# Side-chain changes in an antibody Fv designed against UPF0237 protein CME06_16130

The target is UPF0237 protein CME06_16130 from the FCB group, or possibly one domain of it.

Target sequence: MSHRVIITALGRNAPGIASGVTGALADVGADILDMSQTLLGDFFTMIIVADLSTATIDFGMVQEHLADRGVELGVRIVAQHEDVFRYMHRI

Starting Fv, numbered sequentially along each chain: VH: EVQLQESGPGLVQPSQSLSITCTVSGFILSLSRIHWVRQSPGKGLEWLGVINYQGITYYNAAFISRLSISKDNSKSQVFFKMNSLQTNDTAIYFCVRIILASPANHYWGQGTLVTVSA VL: DVLMTQTPLSLPVSLGDQASISCRSSQTLLQIFLDAQLEWYLQKPGQSPKLLIYKASNRVSGVPDRFSGSGSGTDFTLKISRVEAADLGVYYCFQLRYSPSTFGGGTKLEIK

Predicted complex (target, then binder):
Amino acid sequence: MSHRVIITALGRNAPGIASGVTGALADVGADILDMSQTLLGDFFTMIIVADLSTATIDFGMVQEHLADRGVELGVRIVAQHEDVFRYMHRI
Amino acid sequence: EVQLQESGPGLVQPSQSLSITCTVSGFILSLSRIHWVRQSPGKGLEWLGVINYQGITYYNAAFISRLSISKDNSKSQVFFKMNSLQTNDTAIYFCVRIILASPANHYWGQGTLVTVSA
Amino acid sequence: DVLMTQTPLSLPVSLGDQASISCRSSQTLLQIFLDAQLEWYLQKPGQSPKLLIYKASNRVSGVPDRFSGSGSGTDFTLKISRVEAADLGVYYCFQLRYSPSTFGGGTKLEIK
């Protein structure tokens, strides 16, 4: 079973968003494997691949913490297991 | 079960300090934000401040000169201190767990009445 | 600071009436990609405030469907379609978009 998750962050760009998103992953002990950030005009976009095998809390609590931190930063943060994306491609 | 319980002095004399302890259970304090709110007859509900999961505090500007919030994650306790109390500081003080992403999961303490009188 | 203005301050009703409470913010609560951080609370005497509506329009589980929240930006409304005795008390709006977070002044729903 994959411990990998895909995190997407989307919102109006402001100082400190990237560090806030990556800091939220560090808070829960997740390991960042890869990330890509793009600024589209005034909008911030980011995709992160993370490994939760070292996480200190379960996936549901990780999702809640990330989403909650996202609201604080003014961005929508969503986490999904990598398997969800792999399953959709196989059909 | 999520619980928050305030413990305060009840009666305080003017110009003295107020200390309230919020003891929490049923959630991870180190990954939570705890807000402080008071309710007085003259002003209804007033937001006083917050301590986030990292221990960073933000205060209502009207109180910032005399308010201090701190916590001890290992004891599951949040501490509220307000100096230089006056009679208009008489209120019920609440600690509140607020989850911005999932507001249906907000939890309020029962509140503790603090009376400031000579 | 964001000022939250509630009207009316006192709302006398008869049981079975519709009630409508307004909340206006001094700054927009609209956020791109996120719901408005506007909440409605009911407080009954001797009790802690109870959350009724979150993100402007979502009822908390267990809140009757006679309660409805609406509005966006700066203007928000709470409606109660048929007031019952259990609905009496003080209603507060609360914004959480800006720090400091701020409450409205309250609206007392009471029997005529």
């Amino acid at each position: 079973m994959s411990h990998r998750v895909i995190i997407t962050a989307l919102g109006r760009n402001a100082p400190g968003i990237a560090s806030g998103v990556t800091g939220a992953l560090a808070d829960v002990g997740a390991d960042i494997l890869d990330m890509s950030q793009t600024l589209l005009g005034d909008f911030f976009t980011m995709i992160i691949v993370a490994d939760l095998s070292t996480a200190t809390i379960d996936f549901g609590m990780v999702q809640e913490h990330l989403a909650d931190r996202g609201v604080e930063l003014g961005v929508r943060i969503v986490a999904q297991h990598e398997d969800v994306f792999r399953y959709m491609h196989r059909i | 079960e999520v619980q928050l319980q305030e413990s305060g002095p009840g009666l305080v004399q003017p110009s003295q300090s107020l200390s309230i302890t919020c003891t929490v259970s049923g959630f991870i304090l180190s990954l939570s934000r705890i807000h402080w709110v008071r309710q007085s007859p003259g002003k209804g509900l007033e937001w006083l401040g917050v301590i986030n999961y990292q221990g960073i505090t933000y205060y209502n500007a009207a109180f910032i000169s005399r308010l201090s919030i701190s916590k001890d994650n290992s004891k599951s306790q949040v501490f509220f201190k307000m100096n230089s109390l006056q009679t208009n500081d008489t209120a019920i003080y609440f600690c509140v767990r607020i989850i911005l992403a999932s507001p249906a999961n907000h939890y309020w303490g029962q509140g503790t009445l603090v009376t400031v009188s000579a | 600071d964001v000022l939250m203005t509630q009207t009316p301050l006192s709302l006398p009703v008869s049981l079975g009436d519709q009630a409508s409470i307004s909340c206006r913010s001094s700054q927009t609560l609209l956020q791109i990609f996120l719901d408005a951080q506007l909440e409605w609370y009911l407080q009954k005497p001797g009790q802690s405030p109870k959350l009724l509506i979150y993100k402007a329009s979502n009822r908390v589980s267990g809140v009757p469907d006679r309660f409805s929240g609406s509005g966006s930006g700066t203007d928000f409304t709470l409606k109660i379609s048929r007031v019952e005795a259990a609905d009496l008390g003080v209603y507060y709006c609360f914004q959480l978009r800006y720090s400091p977070s701020t409450f409205g002044g309250g609206t007392k729903l009471e029997i005529k």

All structures and binding effects described here are computed, and none has been measured.

## 1. VH S102G and VL F33N

In the VH S102G/VL F33N variant, the predicted interaction with the target is weakened. VL Phe33 lies against target Leu10, Gly11 and Phe43, whereas asparagine keeps only Leu10 of these and adds Arg76. VH Gly102 gives up the serine's marginal contact with target Glu64. Loss of aromatic packing is the likelier cause, although the changes are not separated. The starting design remains the current lead.

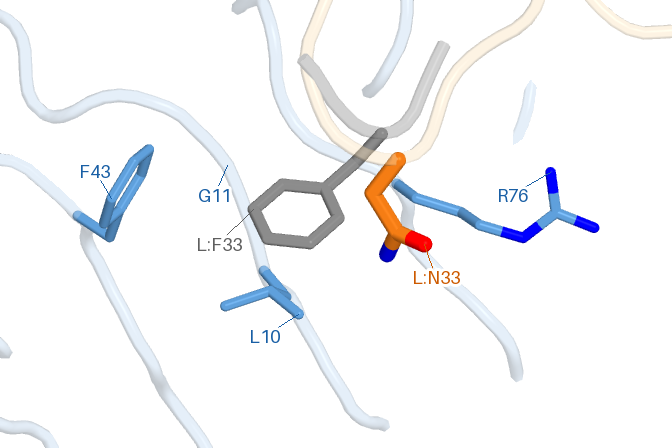
VL F33N, with the old side chain in gray, the new one in orange, and target Leu10, Gly11, Phe43 and Arg76 in blue. Throughout, dashed lines are the polar contacts of just the one model drawn; the discussion ignores those that don't recur across predictions.

## 2. VH L100T and VL L34V

With VH L100T/VL L34V, the modelled complex seems more loosely bound. In the current lead, VH Leu100 rests on target Val71 and Glu72 while its backbone hydrogen-bonds to Asp68, and VL Leu34 covers target Val71, Gly74, Val75 and Arg76. Shorter, β-branched residues may reach this surface less well, but the variant yields no reliable structure to confirm this.

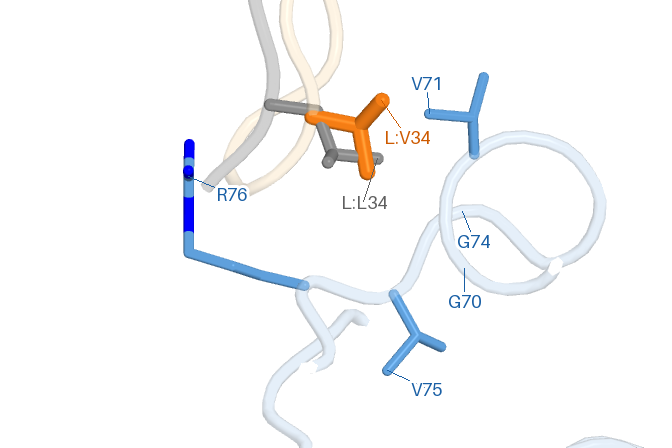
VL L34V beside target Gly70, Val71, Gly74, Val75 and Arg76.

## 3. VH A101S

The change VH A101S leaves predicted affinity about the same. Serine retains the alanine's packing against target Ala67 and Asp68 and its backbone hydrogen bond to Asp68, and adds hydrogen bonding to the target backbone at Glu64 and Asp68. The new bonds may only repay the cost of removing water from the hydroxyl. The change is not adopted.

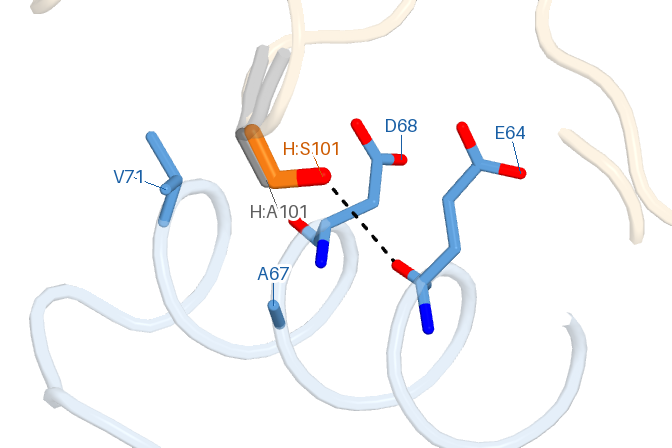
VH A101S beside target Glu64, Ala67, Asp68 and Val71.

## 4. VH L31N

In the VH L31N variant, the predicted interaction is greatly weakened. VH Leu31, in CDR-H1, makes a hydrophobic contact with target Ile57, and the asparagine variant cannot be placed with confidence. Because the change is made alone and the residues are similar in size, the result suggests that this position needs nonpolar character.

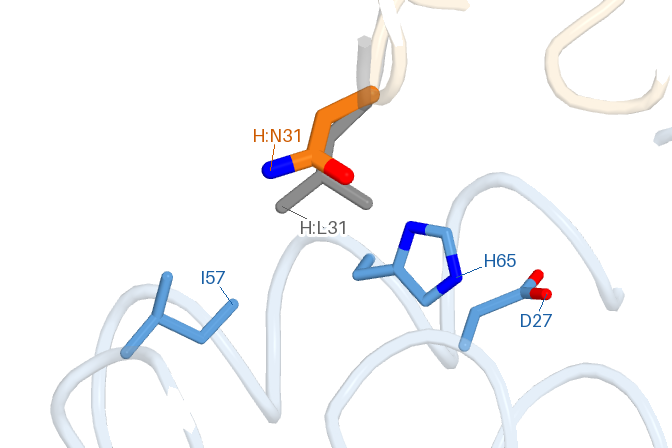
VH L31N near target Asp27, Ile57 and His65.

## 5. VH R97N/A101Y and VL L34E

With VH R97N/A101Y and VL L34E, the modelled complex seems far more loosely bound. Beforehand, VH Arg97 grazes target Glu64, VH Ala101 sits against target Ala67 and Asp68, and VL Leu34 covers the patch around target Val71. No dependable arrangement emerges afterwards. Tyrosine may crowd the helix, glutamate may suit the nonpolar patch poorly, and a positive charge is lost near acidic residues, but these effects cannot be disentangled.

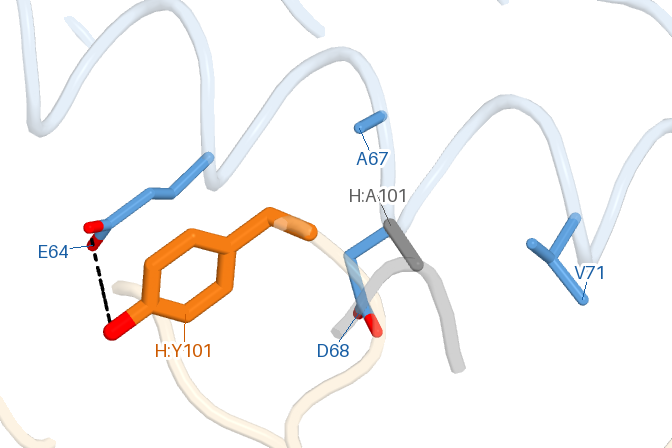
VH A101Y beside target Glu64, Ala67, Asp68 and Val71.

## 6. VH I99L/L100F

The changes VH I99L/L100F keep predicted affinity essentially unchanged. VH Leu99 still touches target Asp68 but loses the isoleucine's contact with Glu64. VH Phe100 preserves the backbone hydrogen bond to target Asp68 and the contacts with Val71 and Glu72, and also leans on Asp68. CDR-H3 thus appears to tolerate this hydrophobic exchange without profiting from it, and the current lead stands.

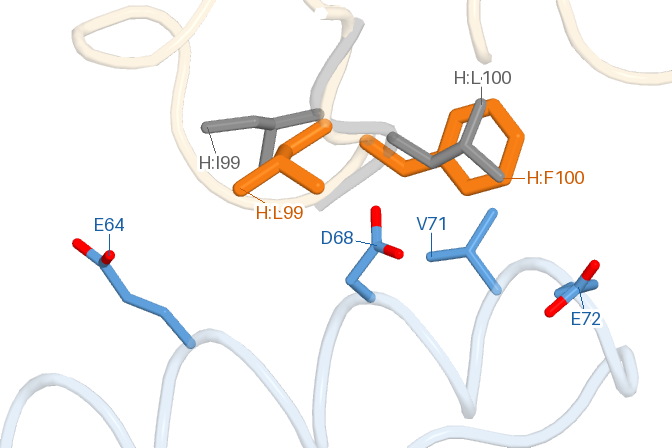
VH I99L/L100F with target Glu64, Asp68, Val71 and Glu72.

## 7. VH Y53K/L100A

In the VH Y53K/L100A variant, the computed interaction is weakened. VH Tyr53 contacts target Asp27, His65 and Arg69, hydrogen-bonding to the last. Lysine forms a salt bridge with Asp27 and stays against His65, but leaves Arg69. VH Ala100 keeps its backbone bond and target Val71 but loses Glu72, and VL Leu34 comes away from Val71. The salt bridge, even with new contacts from VH Arg33 to target Glu72 and VH Ser102 to target Glu64, apparently fails to offset these losses.

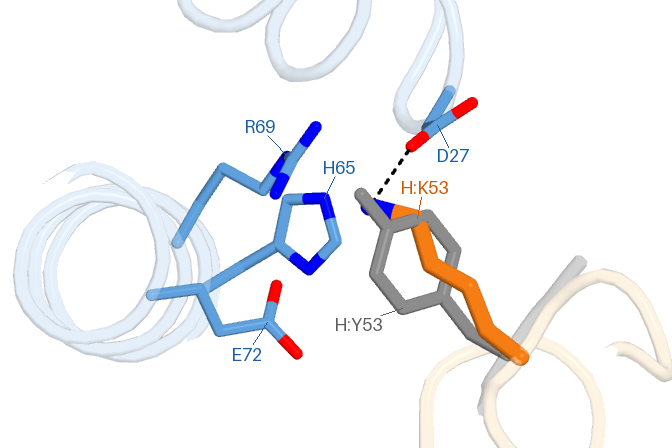
VH Y53K among target Asp27, His65, Arg69 and Glu72.

## 8. VH I99Y/L100R and VL I32N

With VH I99Y/L100R and VL I32N, the predicted complex seems much more loosely bound. Each change replaces an aliphatic contact: VH Ile99 with target Glu64 and Asp68, VH Leu100 with target Val71 and Glu72, and VL Ile32 with target Phe43. Arginine might be expected to complement the acidic helix, yet it does not rescue this combination. The geometry is too uncertain to assign a cause.

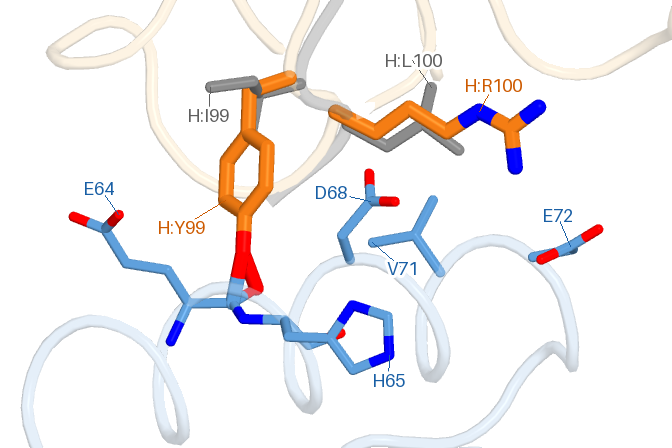
VH I99Y/L100R with target Glu64, His65, Asp68, Val71 and Glu72.

## 9. VH R33S/Q54R/I99S

The changes VH R33S/Q54R/I99S leave expected affinity roughly where it is. VH Arg33 forms salt bridges with target Asp68 and Glu72, whereas serine merely brushes Arg69 and Glu72. VH Tyr53 also loses its hydrogen bond to target Arg69. In exchange, VH Arg54 pairs with target Asp27, where glutamine has no stable contact, and VH Ser99 replaces packing on target Glu64 and Asp68 with hydrogen bonds. Gains and losses plausibly cancel, and the variant is set aside.

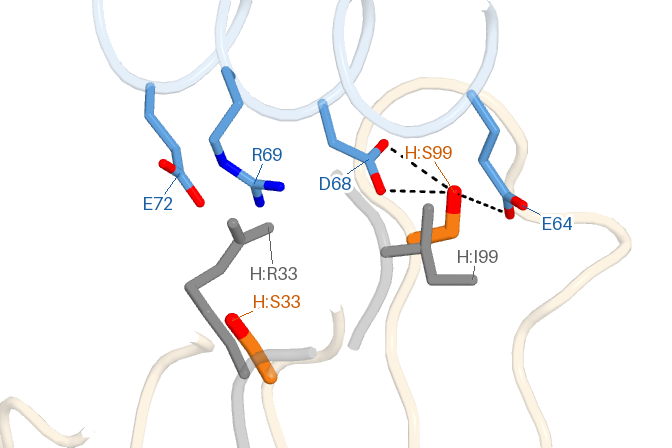
VH R33S/I99S with target Glu64, Asp68, Arg69 and Glu72.

## 10. VH I28V/L100I/S102E

In the VH I28V/L100I/S102E variant, the predicted interaction is weakened. In the current lead, VH Ile28 only skims target Ile57 and Met61, as VH Ser102 does target Glu64, while VH Leu100 is seated on target Val71 and Glu72. Glutamate could repel Glu64, and isoleucine's branching could fit the leucine site poorly. Without a trustworthy model of the variant, both explanations are conjectural.

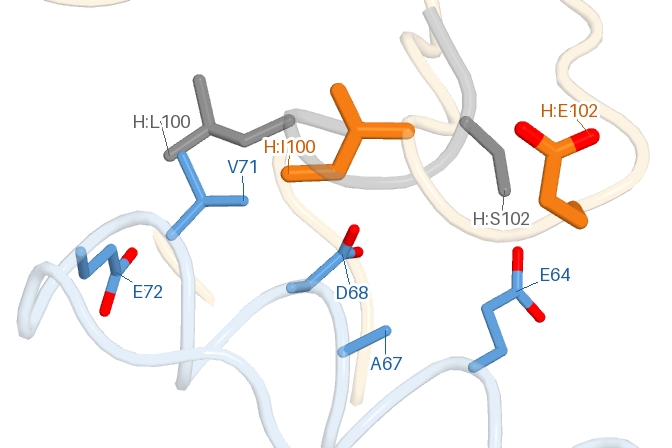
VH L100I/S102E with target Glu64, Ala67, Asp68, Val71 and Glu72.

## 11. VL Q37W

With VL Q37W, the modelled complex seems less tightly bound. VL Gln37 touches target Val71, which VL Leu34 and VH Leu100 also contact. The tryptophan's placement is unresolved, but an indole ring may be too large for this shared space. The starting design is still the current lead.

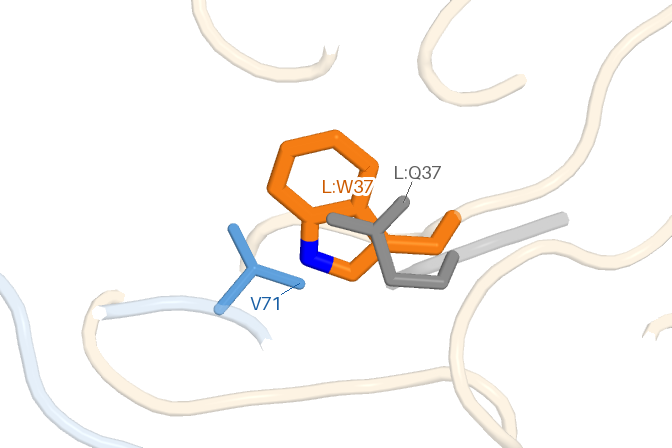
VL Q37W next to target Val71.

## 12. VH Y53H

The change VH Y53H raises predicted affinity. Tyrosine at this CDR-H2 position hydrogen-bonds to target Arg69. Histidine bonds to target Asp27 instead and still lies against Arg69, though it loses contact with His65. VH Arg33 also gains packing on target Glu72. The compact imidazole, able to donate or accept hydrogen bonds, may better suit this site of mixed charge. The variant becomes the current lead.

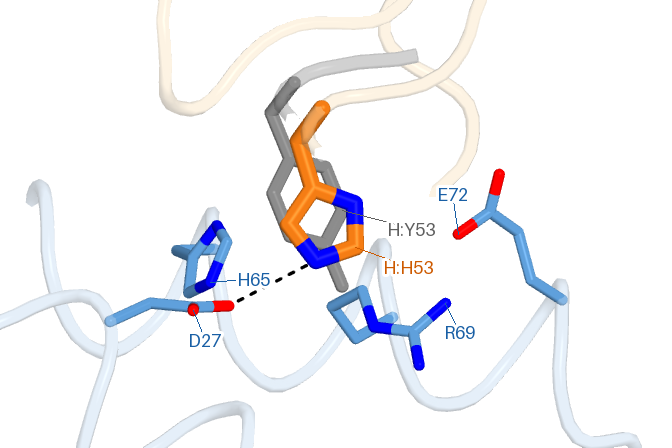
VH Y53H among target Asp27, His65, Arg69 and Glu72.

## 13. VH I99S/A101S and VL I32E

In the variant with VH I99S/A101S and VL I32E, the predicted interaction is strengthened. VL Glu32 trades the isoleucine's contact with target Phe43 for a salt bridge to Arg12. VH Ser99 stays against target Glu64 and adds hydrogen bonds to Glu64 and Asp68. VH Ser101 keeps target Ala67 and bonds to Asp68 through both side chain and backbone. Elsewhere, VH Ile28 meets target Ile57 and VH His53 meets target His65, while VH Arg33 loses packing on target Glu72 and approaches the like-charged Arg69.

Each serine has already appeared in a neutral variant, which hints at a role for the salt bridge, but the backgrounds differ and VL I32E is not isolated. All three changes are carried forward.

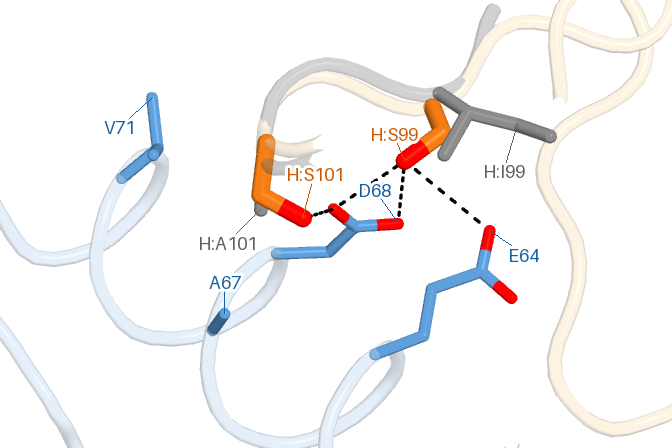
VH I99S/A101S beside target Glu64, Ala67, Asp68 and Val71.

## 14. VH S101G and VL S99L

With VH S101G/VL S99L, the modelled complex seems more tightly bound. VH Gly101 retains only the backbone hydrogen bond to target Asp68, giving up the hydroxyl bond and the contact with Ala67. VH Ser99 loses its hydrogen bonds to the target, and VH Asn105 its packing on target Glu64. VL position 99, in CDR-L3, has no persistent target contact as either serine or leucine. The contacts do not explain the gain, although altered loop conformation is a possibility. Both changes enter the current lead.

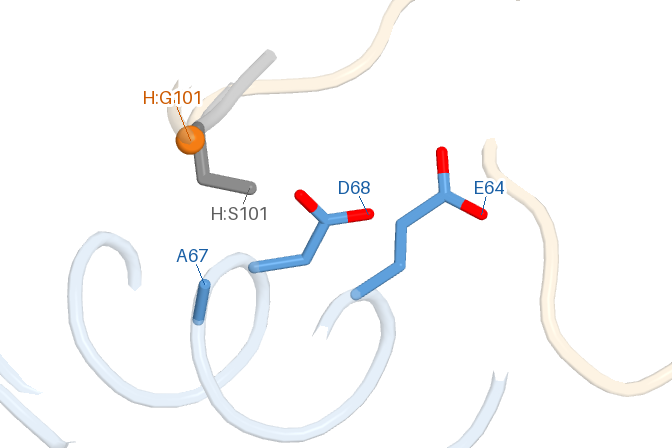
VH S101G beside target Glu64, Ala67 and Asp68.

## 15. VH G101S and VL L34V

The changes VH G101S/VL L34V keep predicted affinity about level. VH Ser101 packs against target Ala67 and Asp68 and regains its side-chain bond to Asp68. The hydrogen bonds of VH Ser99 return, and VH Ile28 reaches target Met61. VL Val34 holds target Val71 and Gly74 but, unlike leucine, misses Val75 and Arg76. The effects may offset one another, or each may be small. Neither change is kept.

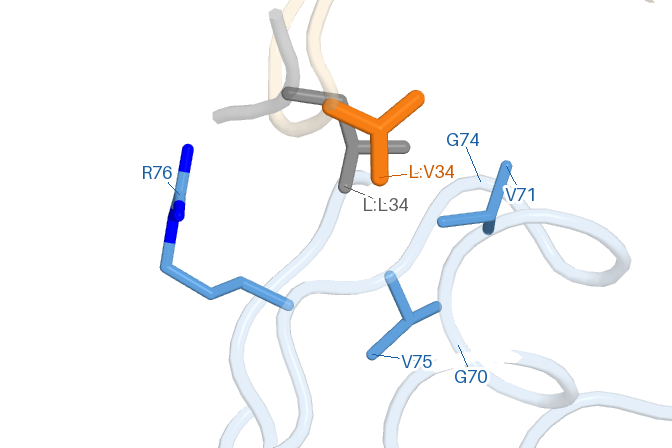
VL L34V against target Gly70, Val71, Gly74, Val75 and Arg76.

## The resulting design and what the target favors

Variant 14 is the best design overall, carrying VH Y53H/I99S/A101G and VL I32E/S99L. It is predicted to bind far better than the starting Fv, and its interface is modelled with moderate confidence.

Final sequence: VH: EVQLQESGPGLVQPSQSLSITCTVSGFILSLSRIHWVRQSPGKGLEWLGVINHQGITYYNAAFISRLSISKDNSKSQVFFKMNSLQTNDTAIYFCVRISLGSPANHYWGQGTLVTVSA VL: DVLMTQTPLSLPVSLGDQASISCRSSQTLLQEFLDAQLEWYLQKPGQSPKLLIYKASNRVSGVPDRFSGSGSGTDFTLKISRVEAADLGVYYCFQLRYLPSTFGGGTKLEIK

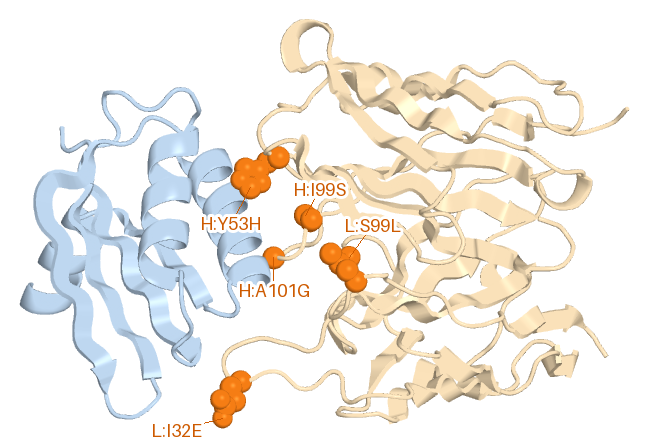
The final complex, with the target in pale blue, the binder in pale orange and the side chains that differ from the start as orange spheres.

The predictions favor a binder that meets the acidic face of the target helix with polar and basic groups. In the final model, VH Arg33 pairs with target Asp68 and Glu72, VH Arg97 and Asn105 engage target Glu64, and the backbone of VH Leu100 and Gly101 bonds to target Asp68. Small residues suit VH position 101, while VH position 99 accepts serine or an aliphatic side chain. Histidine is favored at VH position 53, facing target Asp27. Glutamate at VL position 32, facing target Arg12, is supported only in combination, as is VL Leu99.

Around this polar center, the predictions favor hydrophobic contacts: VH Leu31 on target Val28 and Ile57, leucine or phenylalanine at VH position 100 and an aliphatic VL residue 34 on target Val71, and VL Phe33 on target Leu10, Gly11 and Phe43. The clearest changes to avoid are polar asparagine at VH position 31 and bulky tryptophan at VL position 37. Small, β-branched or charged residues at VH position 100 also accompany weaker predicted binding, though always alongside other changes. Extra hydrogen bonds or salt bridges do not reliably raise predicted affinity, particularly when nonpolar packing is given up in the same variant.